The target is a putative quinol monooxygenase from Sphingomonadaceae, possibly one domain of it: MPDLQHGSIATLIEFTVDVARLDEFLAYMAEVAPGTRSFAGNLGFWTYADPENPAHVVHHVAWDSLASQLRYMEWRESTGVFDMIRSFIIEGPQLTYWQLTDIY

The starting binder is a nanobody, numbered sequentially along its chain: DVQLVESGGGVVQPGGSLRLSCVASGYTIRNLVMGWYRQAPGKEREKVAHIYLRGLTDYADSAKGRFTISRDESKNTVYLQMNSLRPEDTAAYYCRAFDLNEFLFYWGQGTLVTVSS

Predicted starting complex, target first:
């Protein structure tokens, strides 16, 4: 987290993927995640899984601003990546955004 | 599907004002991030302003201090108040909506703004 500072934006996206396609989803994410990390304004990308259900996940994407997060989402929509991601999802997604206030 | 219809464009003299409106249908703007973009002849489409879910706004540098984005949820409408207009503000202005939960994004048809003496 070397780039995170006061005012950075955390985008949290919670969803459940089809368990029968979980390995396919993870392979697809490994293919596309480098593009997220290299996108202007990205400060980090962490993925989490529910330890009681590995198909239930949270993606944590950090941005320098809400505007950068929107530009990223516009780009991914235009390339069809979001359509592919939606094809794996059986519940959600739920997206929230937060501003980092303190680091301890 | 969300549909966005802009209005309020026209021809105005430098220093004048216009208010653009964008009426959304098919979904409530309460759950959408809304924005205004513009495209001048021969240029790429660019951000003018956003208004986020709970009212936070941001603006392009060229718009700060002169333009104000606002919304009226009861009319499902987003506005762009443009003051102190200049010839370089001449462009097609587009409404944009972002459904962050569905990863779905929408454009309006555009409304023309011409600033000339």
């Amino acid at each position: 987290m070397p780039d995170l500072q006061h005012g950075s934006i955390a985008t949290l996206i919670e969803f459940t993927v089809d368990v029968a396609r979980l390995d396919e989803f993870l392979a697809y994410m490994a293919e596309v995640a480098p593009g997220t990390r290299s996108f202007a304004g990205n400060l980090g990308f962490w993925t989490y899984a529910d330890p009681e259900n590995p198909a239930h996940v949270v993606h944590h994407v950090a941005w320098d601003s809400l505007a950068s997060q929107l530009r990223y989402m516009e780009w991914r929509e235009s390339t069809g990546v979001f359509d592919m991601i939606r094809s794996f999802i059986i519940e959600g997604p739920q997206l929230t955004y937060w501003q980092l206030t303190d680091i301890y | 599907d969300v549909q966005l219809v802009e209005s309020g464009g026209g021809v105005v003299q430098p220093g004048g004002s216009l208010r653009l409106s964008c009426v959304a249908s098919g979904y409530t703007i309460r759950n959408l991030v809304m924005g205004w973009y513009r495209q001048a002849p021969g240029k790429e489409r660019e951000k003018v302003a956003h208004i986020y879910l709970r009212g936070l706004t941001d603006y392009a540098d060229s718009a700060k201090g002169r333009f104000t984005i606002s919304r009226d949820e009861s009319k499902n409408t987003v506005y762009l108040q443009m003051n102190s207009l200049r010839p370089e503000d001449t462009a097609a202005y587009y409404c944009r909506a972002f459904d962050l939960n569905e990863f779905l994004f929408y454009w309006g048809q555009g409304t023309l703004v011409t600033v000339s003496s």

The site spans helical target residues from Leu66 to Arg86, a loop at Gly92 and Pro93, and a strand bearing Leu95 and Tyr97. The binder meets it mainly through two loops, CDR2 and CDR3. All structures and effects described here come from computation, and none has been measured.

## Trial 1

Arginine 54 to leucine, in CDR2, is paired with phenylalanine 105 to tyrosine, in CDR3. Arg54 rests on target Tyr97, and Phe105 on target Met73, Glu77 and Phe82. So mutated, the binder is predicted to bind far less strongly. No reliable bound structure emerges, so contacts cannot show which mutation is responsible.

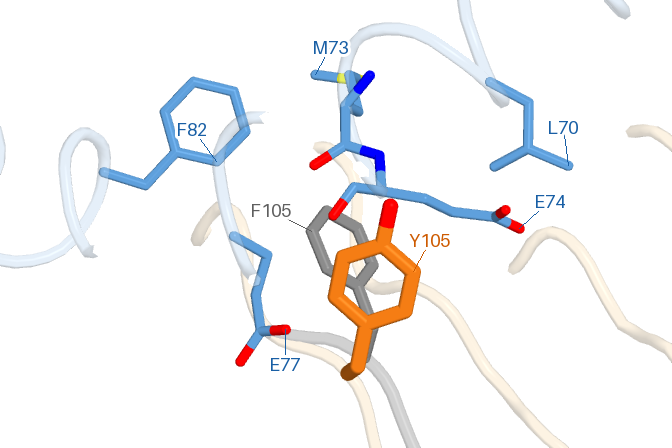
Phenylalanine 105 to tyrosine near target Met73, Glu77 and Phe82, with the old side chain gray, the new one orange and target residues blue. The close-ups each come from a single predicted structure, whose polar contacts are dashed; the text goes by what most predictions agree on, which may be fewer bonds.

## Trial 2

Two CDR3 mutations come together: leucine 100 to threonine and leucine 104 to lysine. Leu100 packs against target Met73, Leu95 and Tyr97, while Leu104 grazes target Arg86. Predicted engagement improves, and both are carried forward.

The binder shifts, Thr100 keeps only the contact with target Leu95, and Lys104 forms a salt bridge with target Asp83. Binder Tyr52 gains a hydrogen bond to the backbone of target Leu66. The new charge pair plausibly helps, although neither mutation is tested alone.

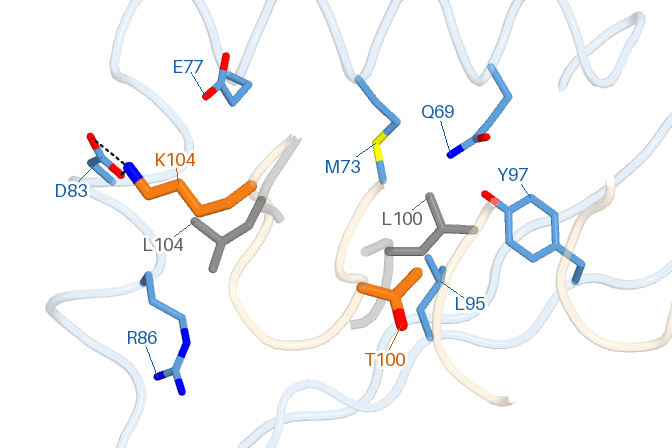
Leucine 100 to threonine and leucine 104 to lysine, with target Met73, Asp83, Arg86 and Leu95.

## Trial 3

Threonine 28 to serine, in CDR1, accompanies phenylalanine 103 to leucine, in CDR3. Thr28 makes no lasting contact, whereas Phe103 lies against target Phe82 and Pro93. The pair is predicted to enhance affinity and joins the best design so far.

Leu103 keeps both contacts and adds target Arg86, and binder Phe98 now reaches target Phe82. Ser28 stays clear of the target, so a better fit by the smaller leucine is the likelier, though unproven, explanation.

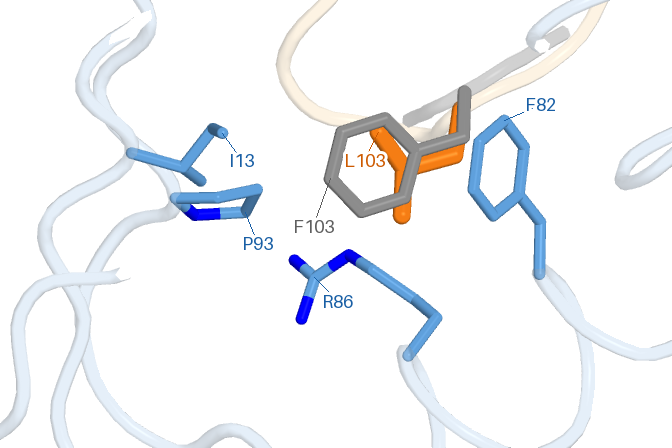
Phenylalanine 103 to leucine among target Phe82, Arg86 and Pro93.

## Trial 4

Phenylalanine 98 to tryptophan and leucine 103 to tryptophan enlarge two CDR3 side chains. Phe98 touches target Met73 and Phe82, and Leu103 touches target Phe82, Arg86 and Pro93. With both in place, the binder is expected to fall far below the best design so far.

Trp98 leaves target Phe82 for Gln69, Leu70 and Leu95, while Trp103 reaches target Ile13, Ile85 and Ile89. Broader contact need not mean better fit, and one or both rings may be too bulky.

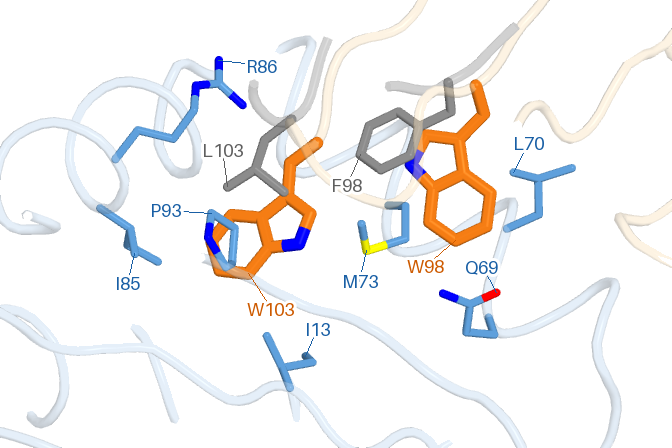
Phenylalanine 98 and leucine 103, each to tryptophan, with target Ile13, Leu70, Met73 and Pro93.

## Trial 5

Leucine 103 to arginine is combined with phenylalanine 105 to tyrosine. Leu103 sits against target Phe82, Arg86 and Pro93, and Phe105 now covers target Leu70, Met73, Glu74 and Glu77. This binder is predicted to bind much more weakly, and no dependable placement is found. A positive charge beside target Arg86 could be unfavorable, but the tyrosine also appeared in trial 1 and may suffice.

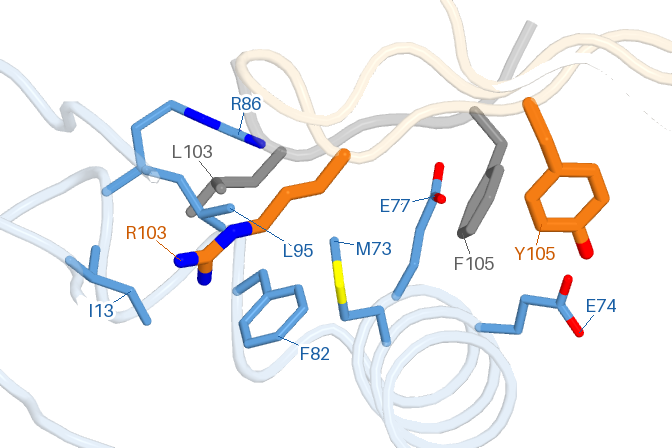
Leucine 103 to arginine and phenylalanine 105 to tyrosine, near target Met73, Glu74, Phe82 and Arg86.

## Trial 6

In CDR2, leucine 53 to proline comes with leucine 56 to alanine. The leucines contact target Tyr97 and Leu66, respectively. Modelled engagement is reduced relative to the best design so far.

Neither new residue holds a steady contact, the binder moves, and its Tyr52 loses the hydrogen bond to target Leu66. Lost hydrophobic packing at either position could account for this.

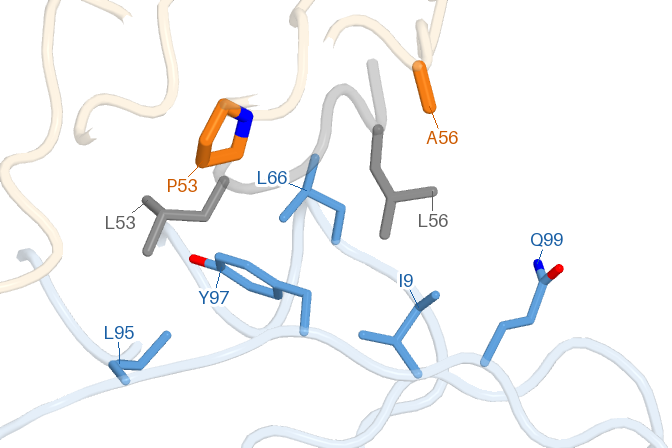
Leucine 53 to proline and leucine 56 to alanine, beside target Leu66 and Tyr97.

## Trial 7

Glutamate 102 to tyrosine, in CDR3, is joined by phenylalanine 105 to methionine. Glu102 only brushes target Arg86, while Phe105 spans target Leu70, Met73, Glu74 and Glu77. The computed effect is a large loss of affinity.

Tyr102 makes little contact, Met105 lacks the contact with target Leu70, and the binder shifts. A flexible methionine may be a poor substitute for a flat ring, though removing a negative charge near target Arg86 could also matter.

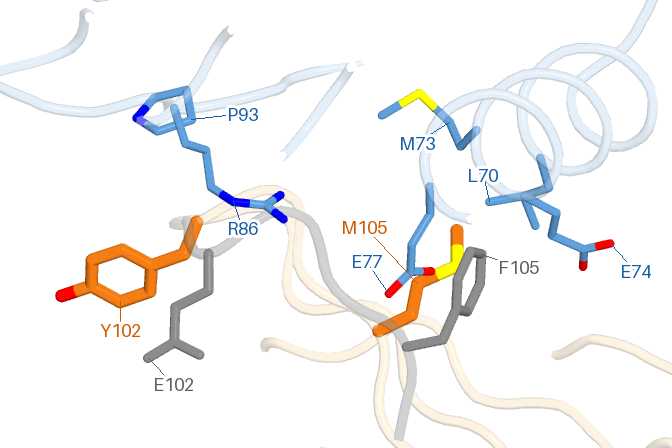
Glutamate 102 to tyrosine and phenylalanine 105 to methionine, with target Leu70, Met73 and Arg86.

## Trial 8

Tyrosine 52 to histidine, in CDR2, accompanies leucine 103 to phenylalanine. Tyr52 packs against target Leu66 and Tyr97 and hydrogen-bonds to the former's backbone. Leu103 contacts target Phe82, Arg86 and Pro93. The mutant is predicted to trail the best design so far by a wide margin.

His52 retains only target Tyr97, probably because it is too short to make the hydrogen bond. Phe103 trades target Arg86 for Met73 and Leu95, and binder Phe98 loses target Phe82, so both mutations may contribute.

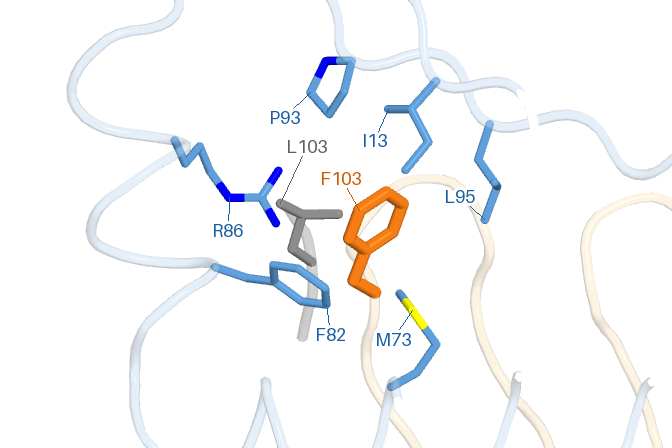
Leucine 103 to phenylalanine among target Met73, Phe82, Pro93 and Leu95.

## Trial 9

Arginine 54 to glycine removes a CDR2 side chain that by now only skims target Tyr97 and Trp98. With this mutation, the binder is predicted to bind more strongly, and it becomes the best design so far.

Gly54 makes no steady contact, but neighboring Leu53 gains target Leu95. Glycine permits backbone angles that other residues disfavor, which may let the loop settle against the strand.

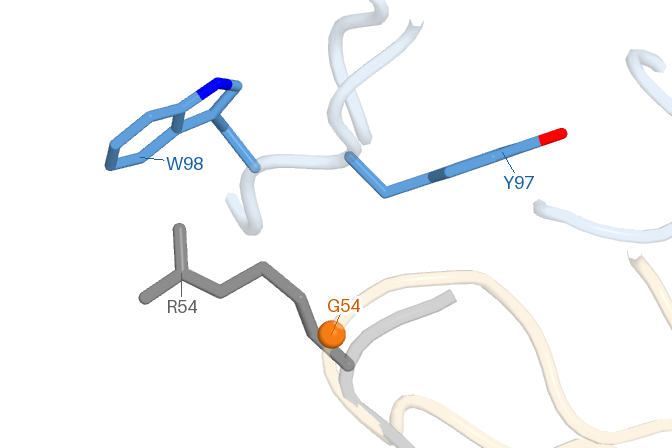
Arginine 54 to glycine near target Tyr97 and Trp98.

## Trial 10

Valine 33 to threonine, in CDR1, is paired with leucine 56 to glycine. Val33 touches target Tyr97, and Leu56 touches target Leu66. Predicted engagement drops sharply.

Thr33 contacts target Leu70 instead, Gly56 has no stable partner, and binder Tyr52 loses both its hydrogen bond and its packing against target Tyr97. As in trial 6, shortening residue 56 may remove support for CDR2, though the more polar threonine could share the cost.

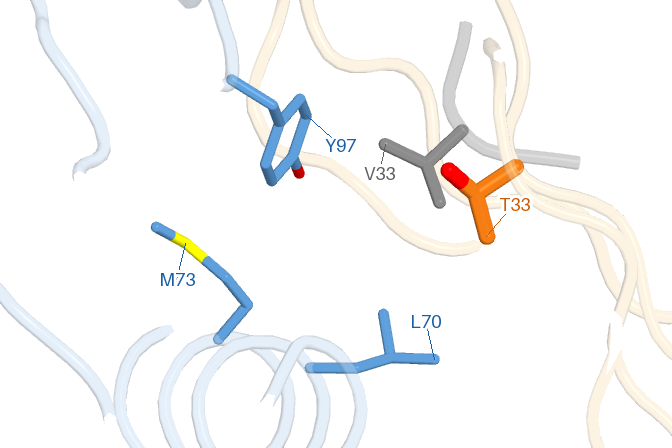
Valine 33 to threonine with target Leu70, Met73 and Tyr97.

## Trial 11

Leucine 103 to serine comes with phenylalanine 105 to methionine. Leu103 now rests on target Phe82 and Arg86, and Phe105 on the helix from target Leu70 to Glu77. Together they are predicted to lower affinity greatly.

Ser103 hydrogen-bonds to target Arg86, but Met105 scarcely reaches target Glu77, and binder Lys104 loses its salt bridge. The added hydrogen bond apparently cannot repay these losses.

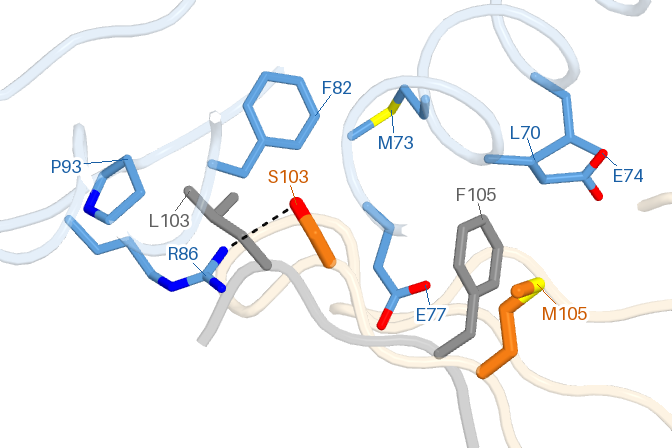
Leucine 103 to serine and phenylalanine 105 to methionine, near target Glu77, Phe82 and Arg86.

## Trial 12

Leucine 56 to arginine is combined with asparagine 101 to tyrosine, in CDR3. Leu56 packs against target Leu66, and the backbone of Asn101 hydrogen-bonds to target Arg86. With these in place, the binder is expected to underperform the best design so far.

Both contacts survive. Arg56 adds a hydrogen bond to target Gln99, and Tyr101 adds another to target Arg86 and touches Gly92. Binder Asp58 loses target Leu66, but the contacts offer no clear explanation.

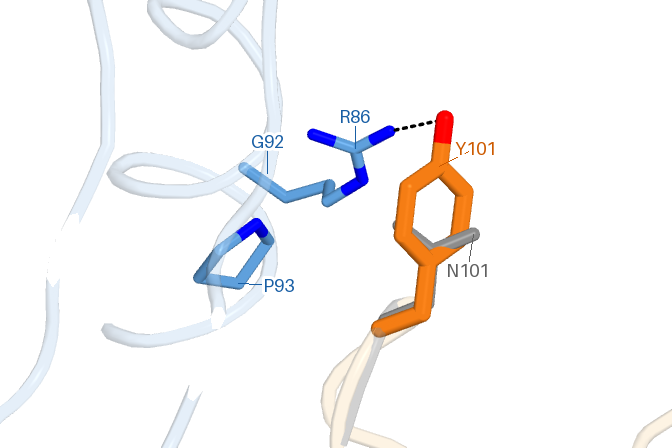
Asparagine 101 to tyrosine beside target Arg86, Gly92 and Pro93.

## Trial 13

Leucine 53 to proline is now made alone, replacing a residue that contacts target Leu95 and Tyr97. The binder is predicted to bind about as strongly as before, and Leu53 is retained.

Pro53 keeps target Tyr97, and binder Asn101 gains a hydrogen bond to the backbone of target Gly92. This tolerance points toward alanine 56 as the cost in trial 6, although that design still carried Arg54.

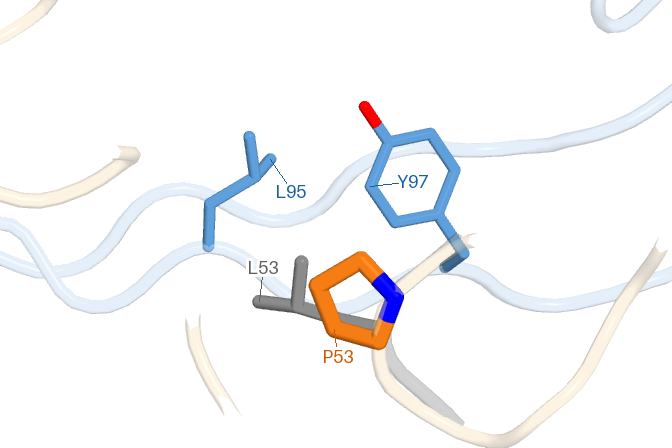
Leucine 53 to proline against target Leu95 and Tyr97.

## Trial 14

Leucine 53 to aspartate accompanies leucine 103 to tyrosine. Leu53 lies on target Leu95 and Tyr97, and Leu103 on target Phe82 and Arg86. Modelled engagement falls far below that of the best design so far.

Asp53 makes no lasting contact, as might be expected of a charge facing a hydrophobic patch. Tyr103 reaches target Met73, Pro93 and Leu95, while binder Phe98 loses target Phe82. Trial 8 showed the same pattern, suggesting that a ring at 103 crowds Phe98.

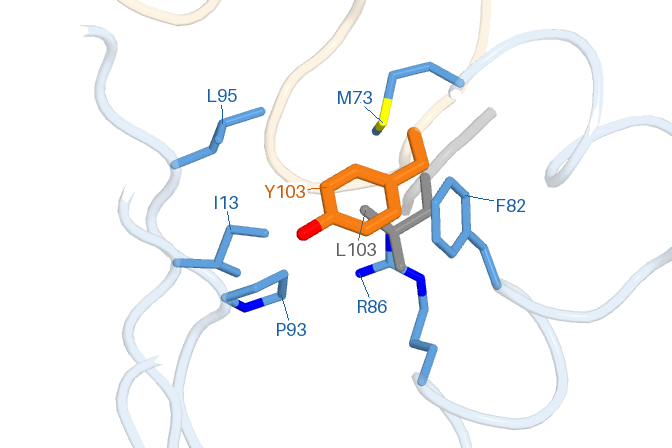
Leucine 103 to tyrosine among target Met73, Phe82, Pro93 and Leu95.

## Trial 15

Lysine 104 to proline is paired with phenylalanine 105 to leucine. Lys104 forms the salt bridge with target Asp83, and Phe105 covers target Leu70, Met73, Glu74 and Glu77. The predicted loss of affinity is large, and no trustworthy complex results. Proline removes the charge and constrains the backbone, while leucine offers less surface, so either could be responsible.

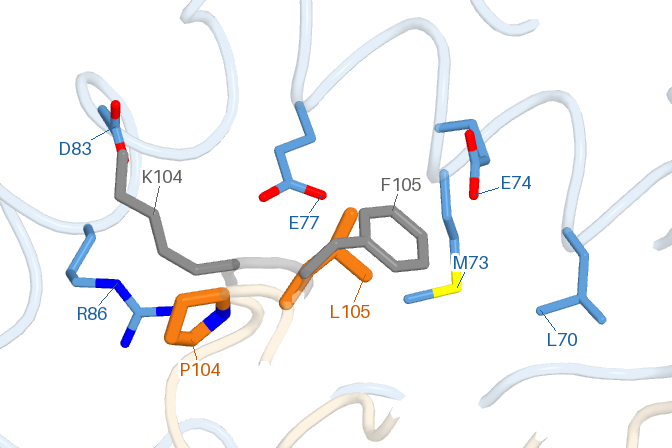
Lysine 104 to proline and phenylalanine 105 to leucine, near target Met73, Glu74 and Asp83.

## Trial 16

Tyrosine 52 to isoleucine comes with phenylalanine 105 to leucine. Tyr52 bridges target Leu66 and Tyr97, and Phe105 lies along the target helix from Leu70 to Glu77. This binder is expected to perform far worse than the best design so far.

Ile52 keeps the packing but has no hydroxyl for the hydrogen bond. Leu105 loses target Leu70 and Met73, and binder Leu53 leaves the strand. Hydrophobic character alone seems insufficient at one or both positions.

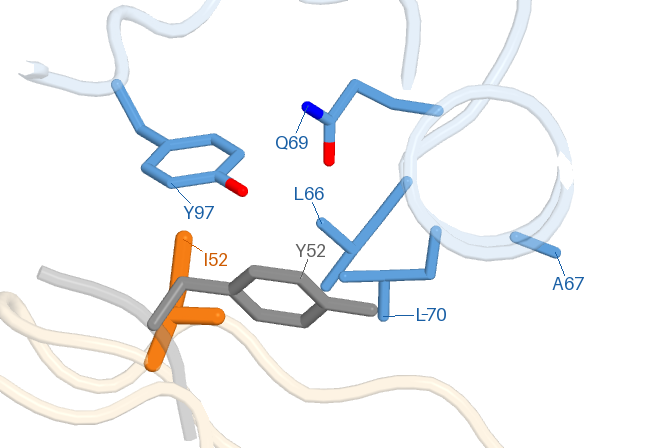
Tyrosine 52 to isoleucine beside target Leu66, Leu70 and Tyr97.

## Trial 17

Phenylalanine 105 to tyrosine, made alone, adds a hydroxyl to the ring that contacts target Leu70, Met73, Glu74 and Glu77. The binder is predicted to bind far less strongly.

Tyr105 hydrogen-bonds to target Glu74 and packs only against that residue. Accommodating the hydroxyl probably draws the ring away from its hydrophobic partners. This mutation could by itself explain trials 1 and 5.

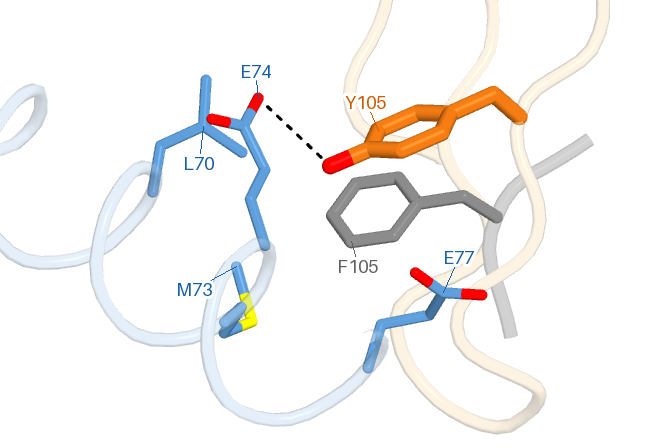
Phenylalanine 105 to tyrosine with target Leu70, Met73, Glu74 and Glu77.

## What the target asks of a binder

The best design overall comes from trial 9: DVQLVESGGGVVQPGGSLRLSCVASGYSIRNLVMGWYRQAPGKEREKVAHIYLGGLTDYADSAKGRFTISRDESKNTVYLQMNSLRPEDTAAYYCRAFDTNELKFYWGQGTLVTVSS

It carries Ser28, Gly54, Thr100, Leu103 and Lys104. Its complex is modelled with confidence, and its predicted binding is far better than that of the starting design.

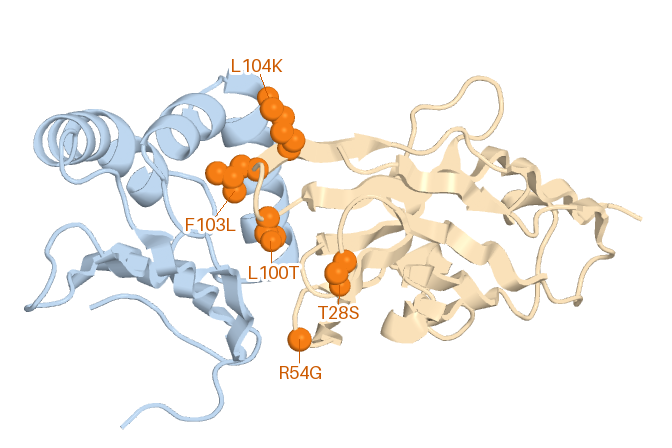
The final complex, with the target pale blue, the binder pale orange and side chains that differ from the start as orange spheres.

In CDR3, the predictions favor phenylalanine at 105 over target Leu70 and Met73, with Phe98 and a medium-sized leucine at 103 sharing target Phe82. Binder Arg96 and Lys104 supply positive charges for target Glu74 and Asp83, while Thr100 meets target Leu95. In CDR2, they favor Tyr52 for its ring and hydrogen bond, leucine at 56 against target Leu66, leucine or proline at 53 against target Tyr97, and glycine at 54.

The clearest thing to avoid is tyrosine at 105. Predictions from paired mutations also argue, less directly, against methionine or leucine there, aromatic or polar residues at 103, aspartate at 53, and shorter side chains at 52 or 56. On this surface, they favor preserving close hydrophobic packing over trading it for an extra hydrogen bond.